Side-chain replacements in a minibinder against an Algiphilus VOC family protein

The target was a VOC family protein from Algiphilus, or possibly one domain of it.

Target sequence: MSGIGIDGVRQIAVTVSDLDRAVHFYADVLGMDLRFRNEKLAFFDCGTTRLLLALKGQDDADGIVLYFEVADIFTAVDTLRDSGIAIEKEPACLARMAGRAMWVSFFRDSEGALAALIAEHADDGGTDAPDAA

Starting minibinder, 77 residues: GELTKKELKDIALALKEYAEEEDMDEDLEELVDEFLERIDSGEESNEELEDNLEYIFFAFHRSNISFDYDKVMERLR

Computed backbone of the complex, before any changes:
Amino acid sequence: MSGIGIDGVRQIAVTVSDLDRAVHFYADVLGMDLRFRNEKLAFFDCGTTRLLLALKGQDDADGIVLYFEVADIFTAVDTLRDSGIAIEKEPACLARMAGRAMWVSFFRDSEGALAALIAEHADDGGTDAPDAA
Amino acid sequence: GELTKKELKDIALALKEYAEEEDMDEDLEELVDEFLERIDSGEESNEELEDNLEYIFFAFHRSNISFDYDKVMERLR
């Protein structure tokens, strides 16, 4: 099996023009479980995948961002970079909880659309990101 | 999930201080306040609370490109 070892889609972010209207649709019409919201963001549970509705900002393009889960984000990003893929945002730690660190990185796909990697790494108190060569 | 409810509370309070210092939207503070209420209610497991806190981290990250988890946690140490 080739590629970067995608295990699934952990999160889907959808840009919306009217957050209240979209929350009504997903929560009341579709019956999804609204977990959190503010004026700009809403999170729903969808099985093991999270749905994020994000209010469109002035510089945002319409679209969907898929957050692909991988086992090793550093190896995955290196593989993408070596293949000539634009890395929009290098891996950054989202959170460190209970001996685990959650990492996120963004890249551009073949169509120039934003996509993301997300990974859970062991966090035993050391520095997680190796120096780049 | 190994975080205690006290640790979850401490993290939430640090996030609130971060939001105030960076002059972020008051809606982020409201999310943190709702989370604190969930901790105090005792109705959710620590694993459920950890998942909810992850949503809050995503909200902070999306709202502020310069958001830095480690900087938030330094306030606890």

All structures and binding outcomes described here were computational predictions, and none came from an assay.

Mutant 1. The starting design, as the first incumbent, received A to S at position 59 and F to H at position 67. The pair was disfavored by the calculation. Binder A59, in helix 3, had only grazed target L41, and binder F67, in a loop, had only grazed target L94, yet the mutant could not be placed with confidence. Both replacements added polarity near hydrophobic target residues, but their effects could not be separated.

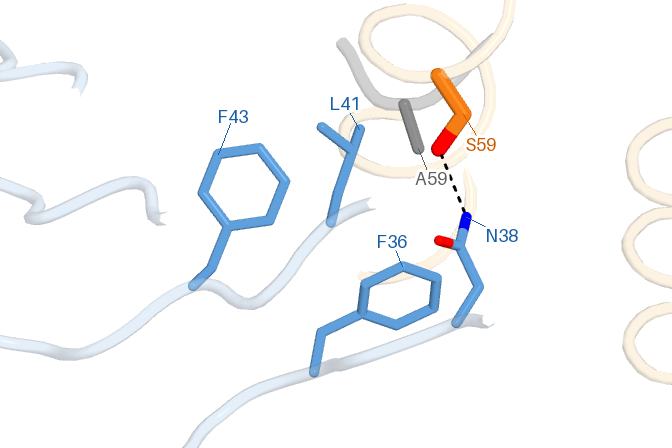
A to S at binder position 59, with the old side chain in gray, the new one in orange, and target F36, N38, L41 and F43 in blue. Dashes in these pictures mark polar contacts in a single prediction; the text goes by what most predictions agree on, which may be fewer bonds.

Mutant 2. L to F at position 31 was predicted to be harmless. In helix 2, the leucine had rested against target F36. The phenylalanine kept that contact and extended to target R37 and N38, while binder H61 reached target F106. There seemed to be room for a ring, but no reward for it, and the incumbent stayed.

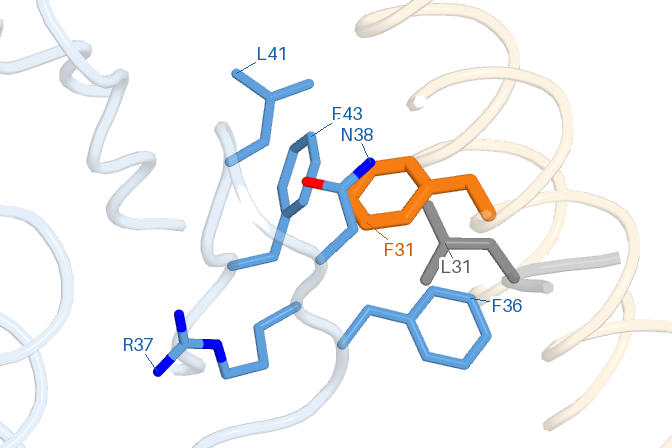
L to F at binder position 31, with target F36, R37, N38, L41 and F43.

Mutant 3. With F to A at position 67, the modelled interface deteriorated. The phenylalanine's contact with target L94 had been marginal, but without the ring no reliable pose emerged. So light a contact hardly explained the result, and the ring may also have supported the binder's own loop. This loss suggested that the replacement at 67 could have been enough to account for mutant 1.

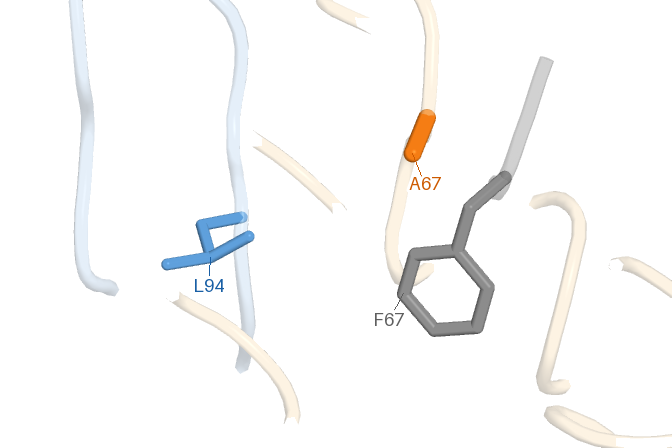
F to A at binder position 67, with target L94.

Mutant 4. E to H at position 50 left the calculation indifferent. Histidine lay against target M97 from helix 3, as glutamate had, and binder D51 picked up a salt bridge to target R35. The contact with methionine apparently did not require a negative charge. The replacement was not kept.

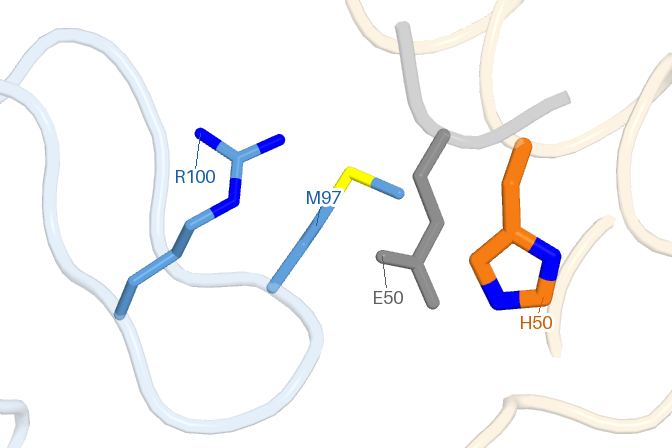
E to H at binder position 50, with target M97 and R100.

Mutant 5. R to Y at position 38 was neither favored nor disfavored. The arginine, in helix 2, had hydrogen-bonded to the backbone of target R35 while sitting close to its positive charge. Tyrosine made no lasting target contact, so the lost bond and the relieved repulsion may have offset each other. Elsewhere, binder F58 reached target M102, binder H61 reached target F106, and binder R62 hydrogen-bonded to target T15. The incumbent was retained.

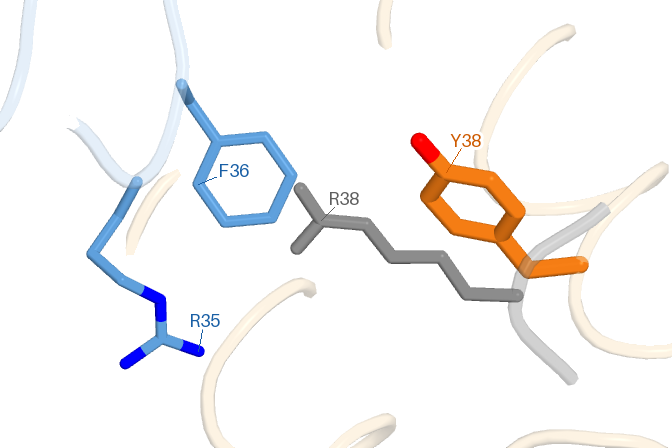
R to Y at binder position 38, with target R35 and F36.

Mutant 6. For L to P at position 31, the modelled interface was about as good as the incumbent's. Proline still touched target F36, which binder A59 now contacted too. Proline usually strains a helix, so its tolerance suggested that the calculation asked little of this position beyond a nonpolar contact. It was not adopted.

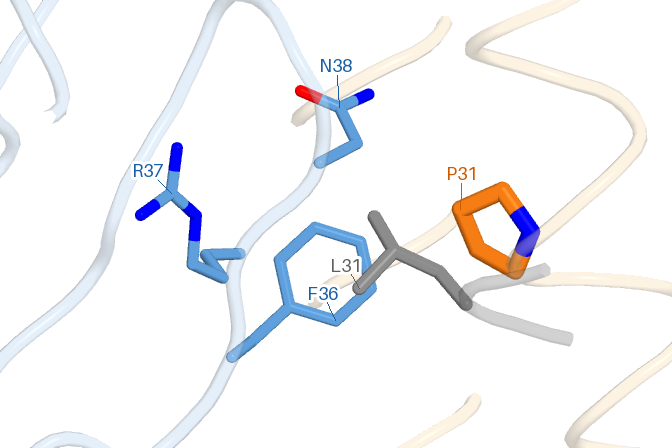
L to P at binder position 31, with target F36, R37 and N38.

Mutant 7. Together, L to M at position 31 and D to L at position 70 were predicted to be harmless. Methionine kept the contact with target F36 and added target N38. In helix 4, leucine lay against target R96, where aspartate had formed a salt bridge. Binder H61 lost its hydrogen bond to target K89, but binder H61 and I65 met target F106 and binder F67 settled onto target L94. Added packing may have balanced the polar losses. Neither replacement was carried forward.

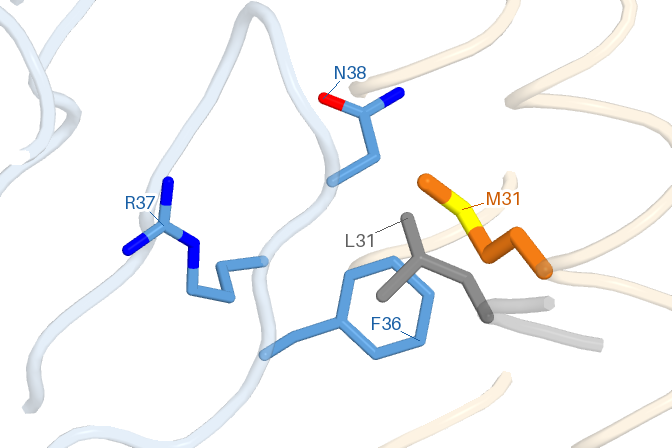
L to M at binder position 31, with target F36, R37 and N38.

Mutant 8. D to V at position 25 made no appreciable difference to the calculation. The loop aspartate had formed a salt bridge with target K40, whereas valine had no persistent target partner. Solvent-exposed charge pairs often contribute little, which may have been the case here. The incumbent stood.

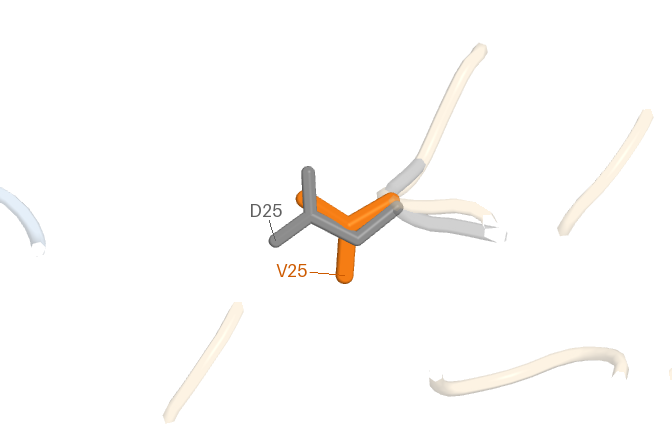
D to V at binder position 25, with the old binder overlaid on the new pose and no target residue near enough to be drawn.

Mutant 9. N to L at position 52 and A to V at position 59, both in helix 3, were jointly predicted to be neutral. The asparagine had only brushed target R35 and F36, and the alanine target L41. Leucine now packed against target F36 and F43, and valine against target L41 and F43. Binder D27 also gained a salt bridge to target K40, but binder Y55 lost target R35 and F36, and binder F58 lost target F43. The larger side chains seemed to take over their neighbors' packing, and the pair was set aside.

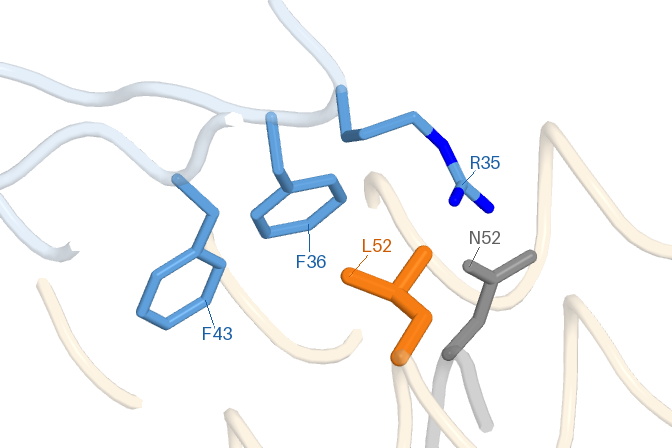
N to L at binder position 52, with target R35, F36 and F43.

Mutant 10. Combining F to Y at position 35 with R to V at position 62 left the modelled interface no better and no worse. In helix 2, tyrosine reached target F36, where phenylalanine had made no stable target contact. In helix 3, valine touched target L52 in place of the arginine's contacts with target L41 and A54. Binder A59 gained target F43, and binder H61 lost its hydrogen bond to target K89. These exchanges appeared to balance, and the incumbent remained.

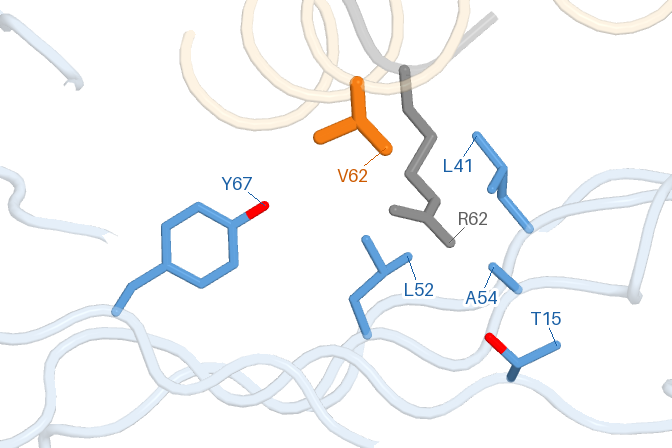
R to V at binder position 62, with target T15, L41, L52, A54 and Y67.

Mutant 11. D to R at position 27 was predicted to be harmful. The aspartate, in helix 2, had rested on target N38 and E39 and hydrogen-bonded to the E39 backbone, despite their like charges. Arginine might have paired with that glutamate, but the pose became uncertain. A long, positive side chain may have fitted poorly against this target loop, which also carried K40.

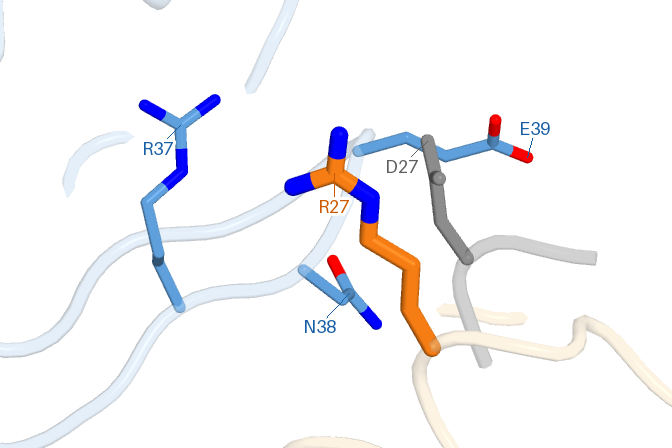
D to R at binder position 27, with target R37, N38 and E39.

Mutant 12. H to V at position 61 was favored by the calculation. The histidine, in helix 3, had touched target L94 and hydrogen-bonded to target K89. Valine gave up the bond and packed against both target L94 and F106. Binder F58 gained target M102, binder D27 traded its proximity to target E39 for a salt bridge with target K40, and binder R62 left target L41. Histidine had reached F106 in earlier mutants without benefit, so the advantage probably lay in having a compact, nonpolar side chain on this hydrophobic patch. This mutant became the incumbent.

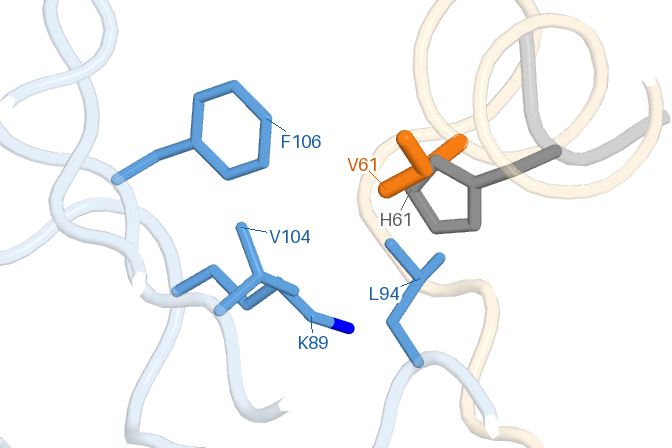
H to V at binder position 61, with target K89, L94, V104 and F106.

Mutant 13. On Y to D at position 55, the modelled interface improved. The tyrosine, in helix 3, had lain against target R35, F36, F43 and R50. Aspartate still touched the last three and formed salt bridges with both arginines, so complementing their charge seemed to be worth more than covering them with a ring. Binder D51 and N52 gained hydrogen bonds to target R35, and the backbone of binder D27 gained one to target N38. Binder D27 lost its salt bridge to target K40, binder L31 left target N38, and binder F58 left target F43. D55 joined V61 in the new incumbent.

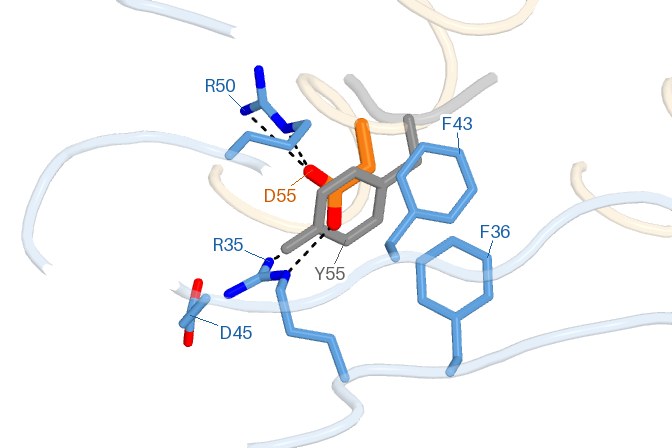
Y to D at binder position 55, with target R35, F36, F43, D45 and R50.

Mutant 14. The calculation strongly disfavored F to N at position 67. In the incumbent, this phenylalanine packed against target L94 and its backbone hydrogen-bonded to target K89. With asparagine, no dependable pose was found. As with alanine and histidine, the likely problem was the loss of a large hydrophobic side chain, which may have held the loop in position for binding.

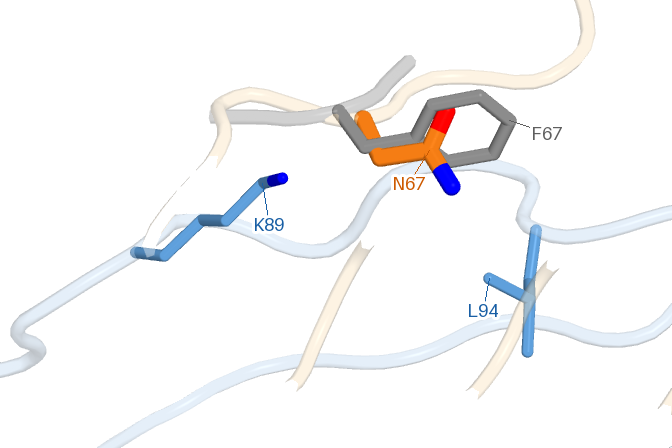
F to N at binder position 67, with target K89 and L94.

Mutant 15. L to F at position 28 was predicted to be harmful. The leucine, in helix 2, had just reached target L41, and phenylalanine held no consistent target contact. Although binder D27 recovered its salt bridge to target K40, binder N52 lost its hydrogen bond to target R35, binder D55 its packing against target R50, and binder R62 its contact with target L52. The ring may have disturbed how the binder's helices fitted together. The incumbent was unchanged.

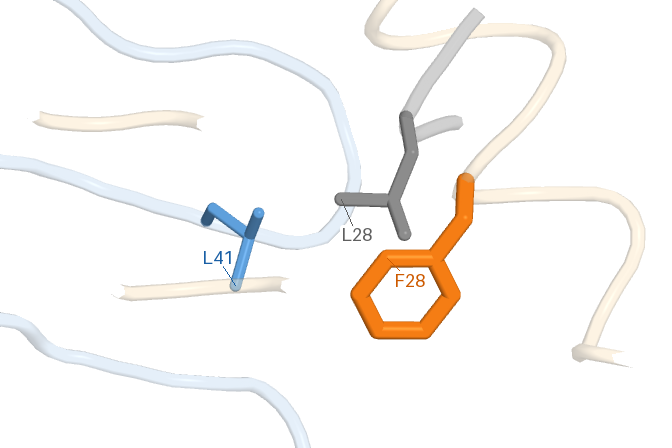
L to F at binder position 28, with target L41.

Mutant 16. D to S at position 27 and L to M at position 31 were together predicted to be helpful. Serine kept the aspartate's backbone hydrogen bond to target N38 and its contact with target K40, while methionine covered target F36, L41 and F43 as leucine had. Binder E34 gained target F36, binder F58 gained target R10, and the backbone of binder S66 bonded to target K89. Binder N52 lost its bond to target R35, and binder D55 packed less against target F36 and R50. These contacts did not clearly explain the gain, and neither replacement had been tested alone. Both entered the incumbent.

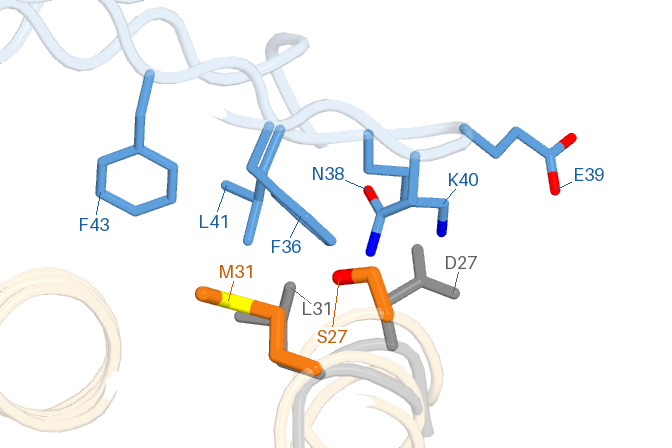
D to S at binder position 27 and L to M at position 31, with target F36, N38, E39, K40, L41 and F43.

Mutant 17. After L to Q at position 53, the modelled interface deteriorated. The leucine, in helix 3, had packed against target M97, and glutamine did not maintain any target contact. Binder L3 also lost M97, binder F58 lost target R10, and binder S66 lost its backbone bond to target K89. A polar amide probably could not sustain the hydrophobic cluster around the methionine, and the replacement was discarded.

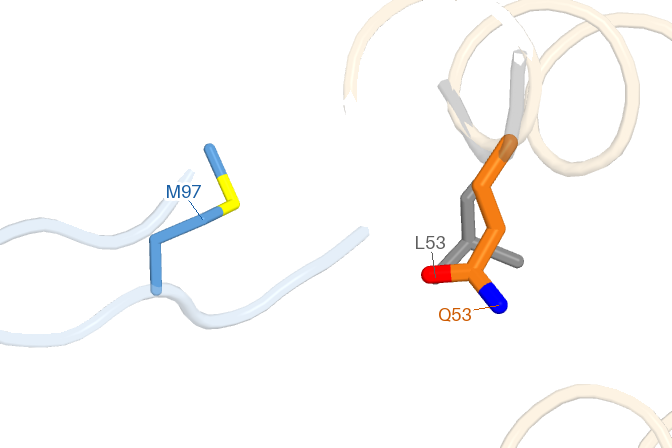
L to Q at binder position 53, with target M97.

The best design overall was mutant 16, carrying S27, M31, D55 and V61. The calculation favored it over the starting design by a large margin, and its interface was predicted with confidence.

Final sequence: GELTKKELKDIALALKEYAEEEDMDESLEEMVDEFLERIDSGEESNEELEDNLEDIFFAFVRSNISFDYDKVMERLR

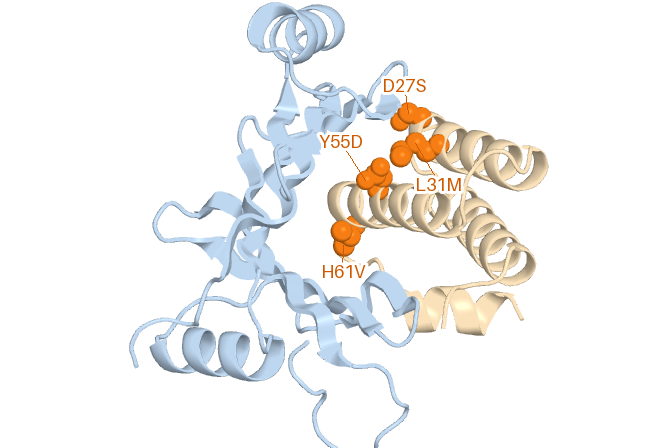
The whole final complex, with the target in pale blue, the binder in pale orange, and side chains that differ from the start as orange spheres.

Against this target, the predictions favored a binder whose helix 3 matched both the hydrophobic and the positively charged parts of the target's strands. They favored a compact nonpolar side chain, valine, at binder position 61 against target L94 and F106, and leucine at 53 against target M97. Binder F57 covered target L94, A95 and M97, and binder F58 reached across target residues including Y67, L94, M102 and I118, although neither ring was varied. The target's arginines were met by acids: binder D55, preferred over tyrosine, paired with target R35 and R50, and the untested binder E54 paired with target R10 and R50.

Beyond that helix, the predictions favored keeping phenylalanine at binder position 67 against target L94, in a loop whose backbone hydrogen-bonded to target K89. Binder Y69, also untested, lay along target C93 to R96. Binder position 31 accepted varied nonpolar side chains against target F36, and serine at 27 with methionine at 31 was favored as a pair.

The replacements to avoid, by these predictions, were a small or polar residue at binder position 67, glutamine at 53, arginine at 27 and phenylalanine at 28. The salt bridges from binder positions 25 and 70 appeared dispensable, though the latter was removed only alongside another replacement, and extra packing around target F36 did not by itself improve predicted binding.